The target was a bacterial NIPSNAP domain-containing protein, or possibly one domain of it. The site under study combined a helical surface with neighbouring β-strands, and the binder was a nanobody (VHH).

Target sequence: MIVEMRTYTLRPGTHPEYLKVYEAMGMEAQKEILGHMVGYYSTEIGPLNQIIHMWAYDSLDERSERRAKLMKDPRWQKMLPELRKYIKSQETKILVPAPFVKIPKID

Starting nanobody sequence: QLQLVESGGGLVQAGGSLRLSCTASGSAEYMGWFRQGPGKEREFVAVIIVRSGKGYYVDSVKGRFTISRDNAKNTLYLQMNSLKSEDTAVYYCAAFEEFGDDWDYWGKGTRVTVSS

Every statement about binding here rests on a computed assessment of a predicted structure, and nothing was measured. Residues are numbered sequentially along each chain, without an antibody numbering scheme. Each variant was made from, and compared with, the reference: the best design up to that point, initially the starting nanobody.

Ile49→Ser was predicted to weaken binding severely. The binder's Ile49 had rested against Ser64, Glu65 and Ala68 on a target helix, and with serine in its place the nanobody could not be positioned with confidence. Serine is small and polar, so the loss of a nonpolar surface fitted to the helix is a plausible cause.

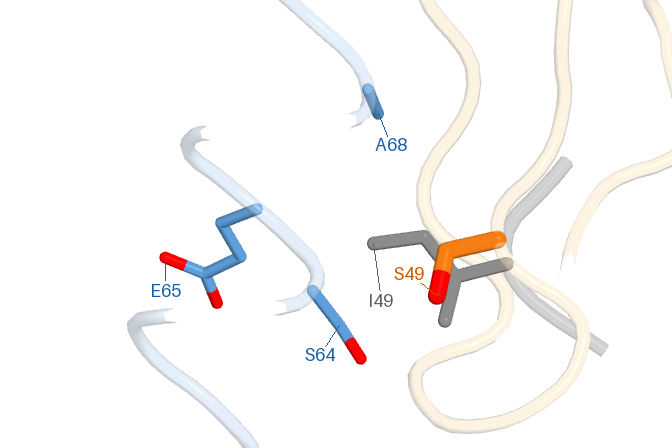
Ile49→Ser, with the old side chain in gray, the new one in orange and the target's Ser64, Glu65 and Ala68 in blue. Here and below, any dashes link polar atoms that lie close in one sampled model; the description keeps to bonds found in a majority of the models.

Phe99→Pro left predicted binding about the same, and the reference was retained. Phenylalanine had lain against the target's Arg63, Thr92 and Ile94, while its backbone hydrogen-bonded to Arg6, Gln90 and Thr92. Proline kept the bond to Arg6 and touched Gln90, Glu91 and Thr92.

Nearby, the binder's Glu98 gained salt bridges to the target's Arg6 and Arg63, but also approached the like-charged Glu4. The binder's Glu29 lost its bridge to target Arg63, and its Tyr30 lost a hydrogen bond to target Ser64. These gains and losses may have roughly cancelled, so an unchanged outcome need not mean an unchanged interface.

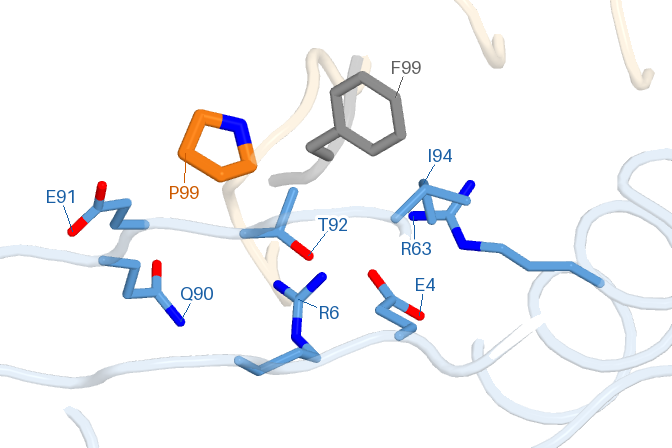
Phe99→Pro among the target's Glu4, Arg6, Arg63, Gln90, Glu91, Thr92 and Ile94.

Phe96→Ile was predicted to boost binding, and this variant became the reference. The aromatic ring had pressed against the target's Met71, which isoleucine only grazed. The contacts do not explain the gain, although a smaller residue may have left its neighbours more room to settle.

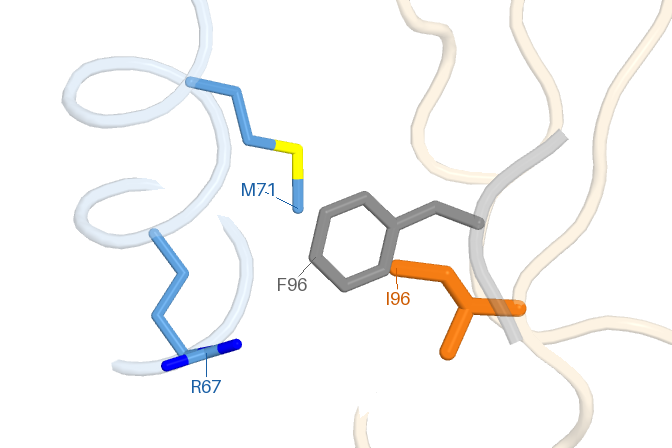
Phe96→Ile beside the target's Arg67 and Met71.

With Tyr56→Ser, binding was predicted to diminish sharply. In the reference, tyrosine stretched across the target's Ala68, Lys69 and Lys72, whereas serine reached only Lys72. Lysine carries a long hydrocarbon stem beneath its charge, and a broad ring probably covered those stems and the adjacent alanine in a way that serine could not.

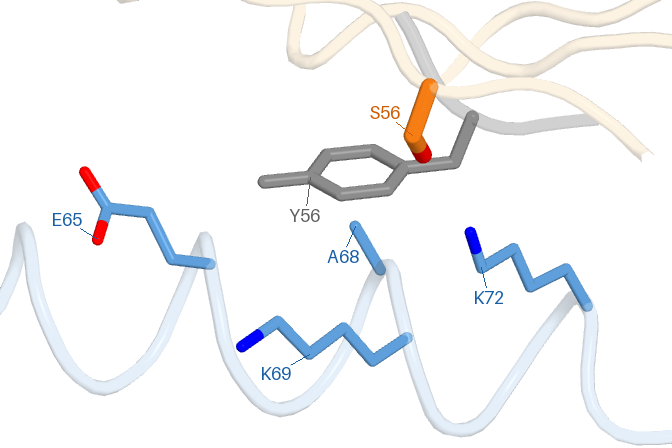
Tyr56→Ser facing Glu65, Ala68, Lys69 and Lys72 of the target.

Glu29→Ala was predicted to weaken binding. Glutamate had formed a salt bridge with the target's Arg63 and a hydrogen bond with Ser64, while alanine made no lasting contact. The binder's Tyr30 also stopped leaning on target Ser64, and its Tyr56 lost touch with target Lys72. Removing the carboxylate likely cost a useful polar attachment and loosened the fit along the helix.

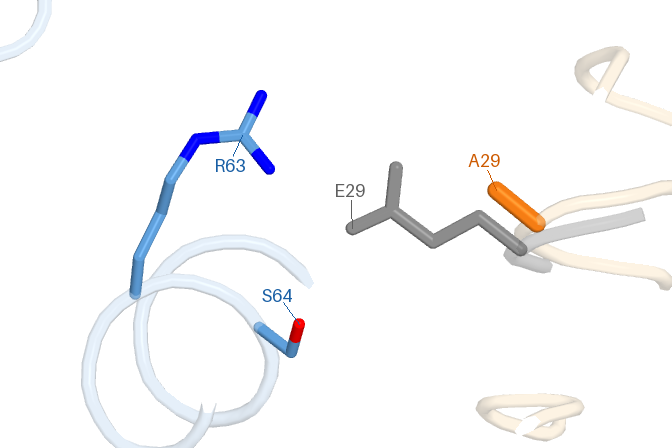
Glu29→Ala next to the target's Arg63 and Ser64.

The mutation Tyr30→Glu was predicted to diminish binding greatly. Tyrosine had hydrogen-bonded to the backbone of the target's Ser64 and sat against Ser64, Ala68 and Met71. No reliable arrangement of the complex emerged with glutamate. A reasonable inference is that a charged group, which is costly to strip of water, was ill suited to the alanine and methionine surface.

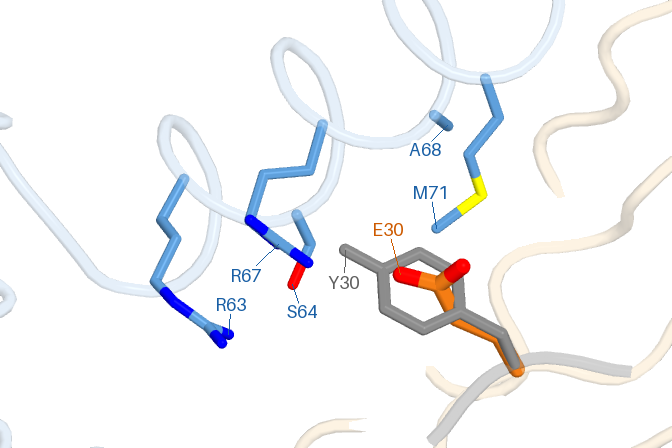
Tyr30→Glu, with the variant laid onto the reference's pose, near the target's Ser64, Ala68 and Met71.

For Ile49→Lys, predicted binding weakened drastically. Isoleucine's fit against the target's Ser64, Glu65 and Ala68 gave way to a complex that could not be modelled with confidence. Lysine might seem a natural partner for Glu65, but a nearby opposite charge does not guarantee a salt bridge. Taken with the serine result, this suggested that the position needed compact nonpolar bulk.

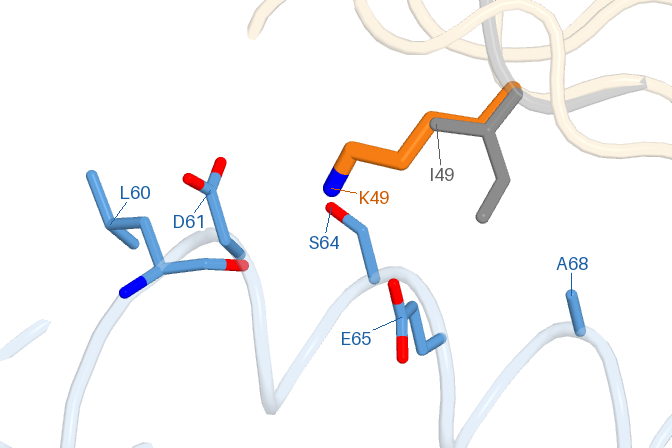
Ile49→Lys, superimposed on the reference's pose, with the target's Asp61, Ser64, Glu65 and Ala68.

Tyr30→Ile made little difference to predicted binding and was not carried forward. Isoleucine kept the contact with the target's Ala68 but gave up those with Ser64 and Met71, including the hydrogen bond. Elsewhere, the backbone of binder Phe99 gained a hydrogen bond to target Gln90, and binder Trp103 gained one to the backbone of target Met71, while binder Arg51 lost its salt bridge to target Asp61. Nonpolar cover over Ala68 may therefore have mattered more than tyrosine's hydrogen bond, though the new bonds could also have compensated.

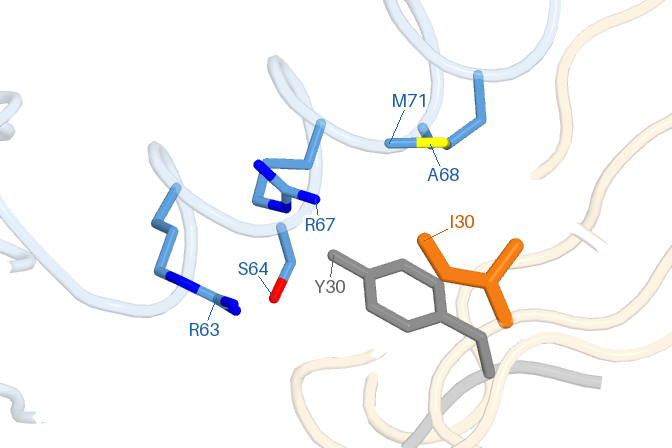
Tyr30→Ile alongside the target's Ser64, Ala68 and Met71.

Asp101→Gly was predicted to strengthen binding, and it joined Ile96 in the reference. Just before this mutation, aspartate had contacted the target's Gln90 and Glu91, hydrogen-bonded to Thr92, and bonded through its own backbone to Arg6. Glycine preserved only the backbone bond to Arg6, so the contacts alone do not account for the improvement. Glycine can adopt backbone angles that other residues find strained, which perhaps eased this loop against the target's strands.

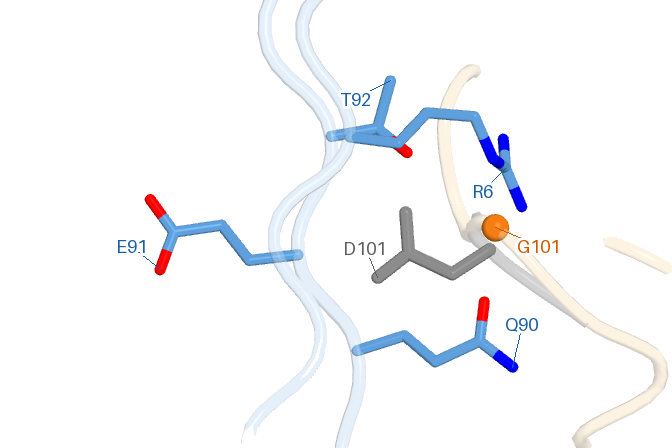
Asp101→Gly near Arg6, Gln90, Glu91 and Thr92 of the target.

Asp102→Phe was predicted to boost binding and was carried forward with Ile96 and Gly101. Aspartate had made a salt bridge with the target's Arg84, whereas phenylalanine nestled among Leu80, Leu83, Arg84 and Ile87. Burying a ring in this largely hydrophobic patch was probably worth more than the charge pair, which had to compete with water.

The rest of the interface shifted too. The binder's Ile96 settled onto target Met71, and its Phe99 gained close contact and a backbone hydrogen bond with target Thr92. Meanwhile, the binder's Tyr30 and Val47 left target Met71, and its Arg51 lost the bridge to target Asp61.

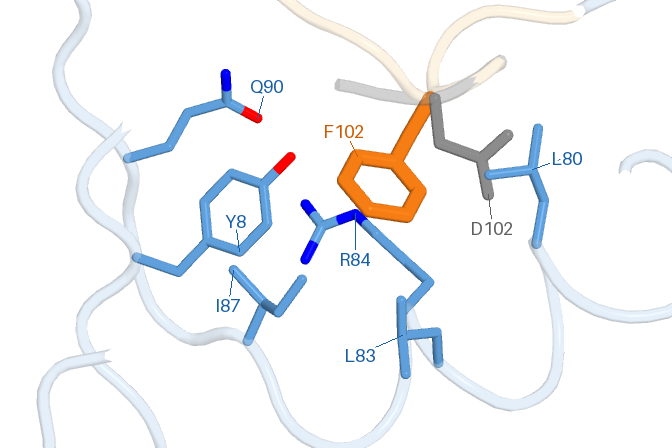
Asp102→Phe, with the old binder laid onto the new pose, among the target's Leu80, Leu83, Arg84 and Ile87.

Against this reference, Tyr30→Thr was predicted to diminish binding. Tyrosine had still touched the target's Ala68 and bonded to the backbone of Ser64, but threonine held no stable contact. Threonine branches like the isoleucine tolerated earlier, yet is shorter and more polar. The position seemed to need a sizeable nonpolar body able to reach the helix.

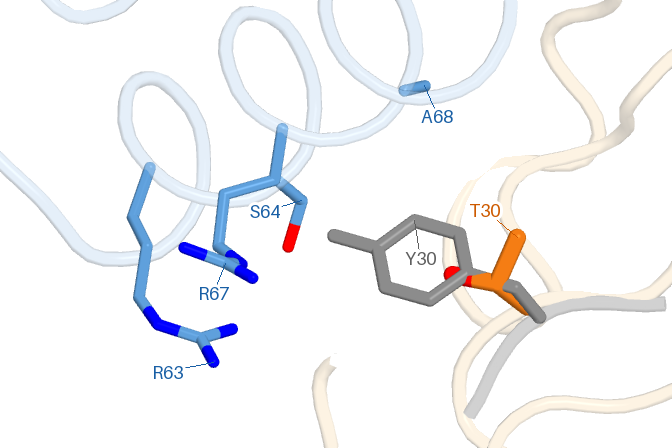
Tyr30→Thr opposite the target's Arg63, Ser64, Arg67 and Ala68.

Phe102→Leu weakened predicted binding. Leucine touched the target's Arg84 and Gln90 but no longer reached Leu80, Leu83 or Ile87. The binder's Tyr30 and Phe44 picked up contact with target Met71, and its Gly101 formed a backbone hydrogen bond to target Gln90, apparently without making up the loss. Hydrophobic character alone seemed insufficient to match the reach and shape of the ring.

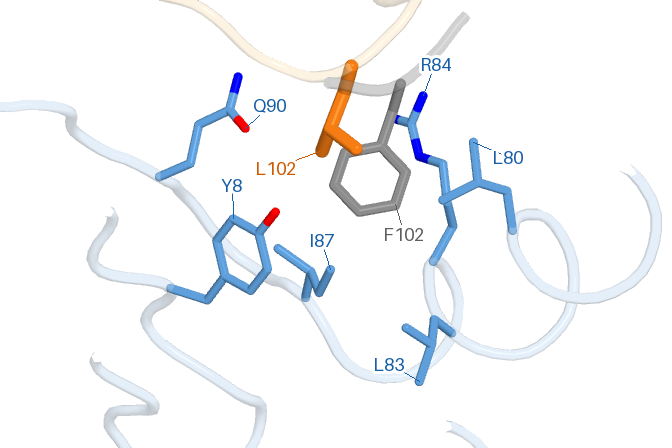
Phe102→Leu with the target's Leu80, Leu83, Arg84, Ile87 and Gln90.

In the Gly100→Asp variant, binding was predicted to weaken. Glycine's backbone had hydrogen-bonded to the target's Arg6, while aspartate merely brushed Arg6, Arg67 and Gln90. The binder's Tyr30 did gain contact with target Met71. Despite the nearby arginines, aspartate formed no salt bridge, and adding a side chain may have disturbed the loop shape that presented the backbone to Arg6.

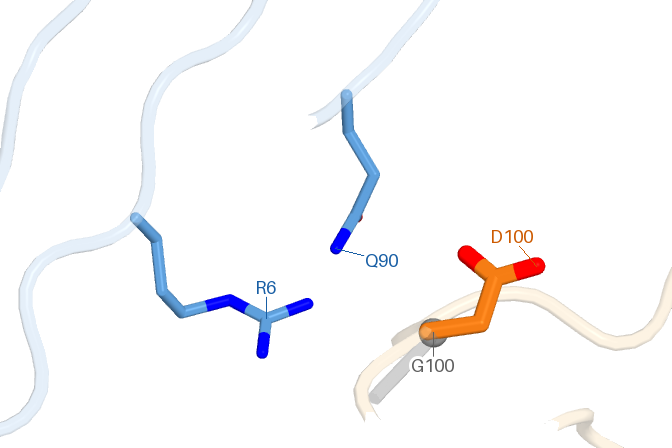
Gly100→Asp beside the target's Arg6 and Gln90.

Val47→Phe was predicted to diminish binding. Valine had touched the target's Ala68, and phenylalanine extended to Met71 and Lys72 as well. The binder's Arg51 also regained its bridge to target Asp61. However, binder Ile49 lost contact with target Glu65, and binder Tyr56 traded target Lys69 for Lys72. The larger residue may have gained its own contacts by crowding well-placed neighbours.

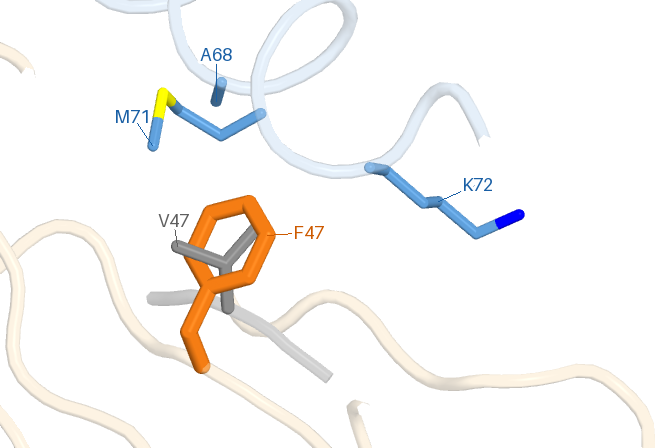
Val47→Phe facing the target's Ala68, Met71 and Lys72.

With Phe102→Glu, the prediction was for weakened binding. Glutamate formed salt bridges with the target's Arg6 and Arg84 and touched Gln90, but abandoned Leu80, Leu83 and Ile87. The binder's Glu29 gained a hydrogen bond to target Ser64, and its Tyr30 and Phe44 met target Met71. In exchange, binder Ile96 came away from Met71, and binder Phe99 lost its hold on target Thr92. As with aspartate, charge pairing appeared to be a poor substitute for covering the hydrophobic patch.

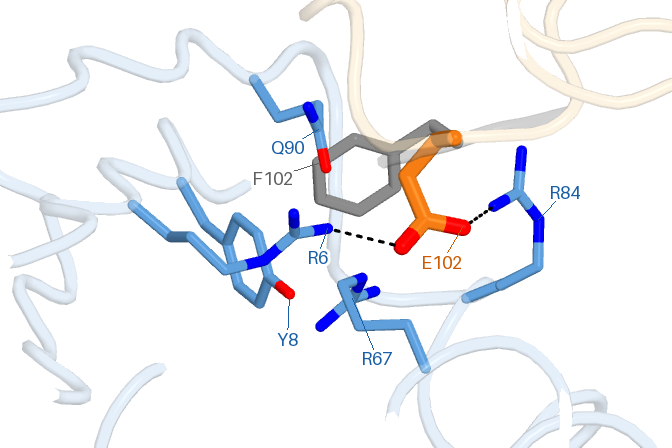
Phe102→Glu, with the old binder overlaid on the new pose, near the target's Arg6, Arg84 and Gln90.

Ile49→Gln was predicted to diminish binding. Glutamine stayed against the target's Ser64 but lost isoleucine's contacts with Glu65 and Ala68. The penalty was milder than with serine or lysine, although those were judged against earlier references. All three results pointed to a preference for a branched, nonpolar side chain against this part of the helix.

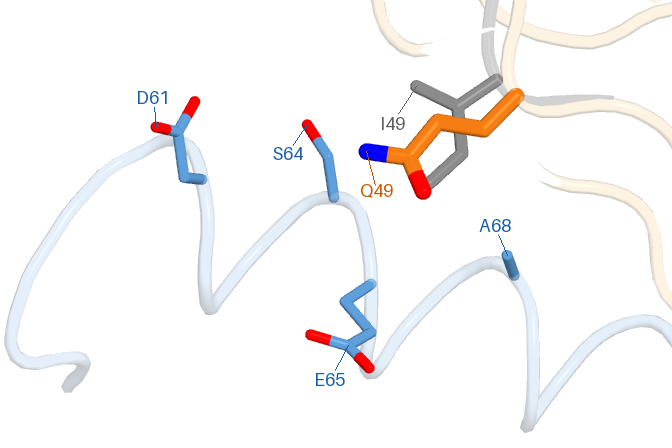
Ile49→Gln next to the target's Asp61, Ser64, Glu65 and Ala68.

The best design overall was Phe96→Ile/Asp101→Gly/Asp102→Phe. Together these mutations were predicted to strengthen binding greatly over the starting nanobody, and the interface was modelled with confidence.

Final nanobody sequence: QLQLVESGGGLVQAGGSLRLSCTASGSAEYMGWFRQGPGKEREFVAVIIVRSGKGYYVDSVKGRFTISRDNAKNTLYLQMNSLKSEDTAVYYCAAIEEFGGFWDYWGKGTRVTVSS

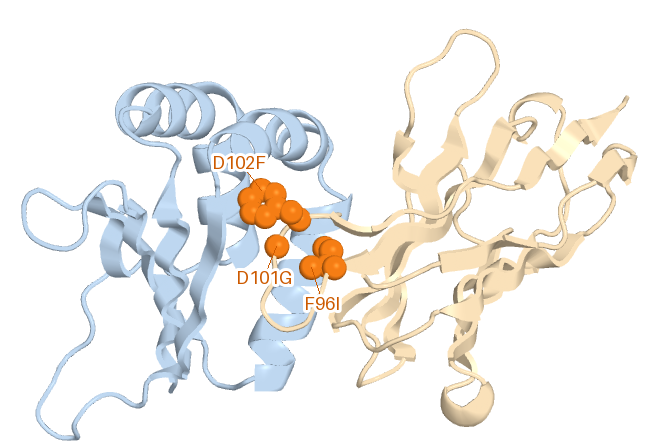
The whole final complex, with the target in pale blue, the binder in pale orange and the side chains that differ from the start as orange spheres.

For this target, the predictions favor a binder that covers the helix running through Ser64, Ala68 and Lys72 with well-fitted nonpolar surfaces. On the binder, that means isoleucine at 49, tyrosine at 56 and a substantial, largely nonpolar residue at 30, either tyrosine or isoleucine. Positions 47 and 96 fared better with valine and isoleucine, respectively, than with phenylalanine. The binder's Glu29 supplies a useful salt bridge to target Arg63. The final model also paired binder Lys54 with target Glu65 and binder Asp104 with target Arg84, though no variant tested those positions.

In the binder's long loop, the predictions favor glycine over aspartate at 100 and 101, beside the target's strands, and an aromatic ring at 102 that reaches the target's Leu80, Leu83 and Ile87. Position 99 tolerated proline in the starting design. The changes to avoid are polar or charged residues at 49, glutamate or threonine at 30, short replacements at 29 and 56, extra bulk at 47, and acidic residues at 100 to 102 placed merely because target arginines lie nearby.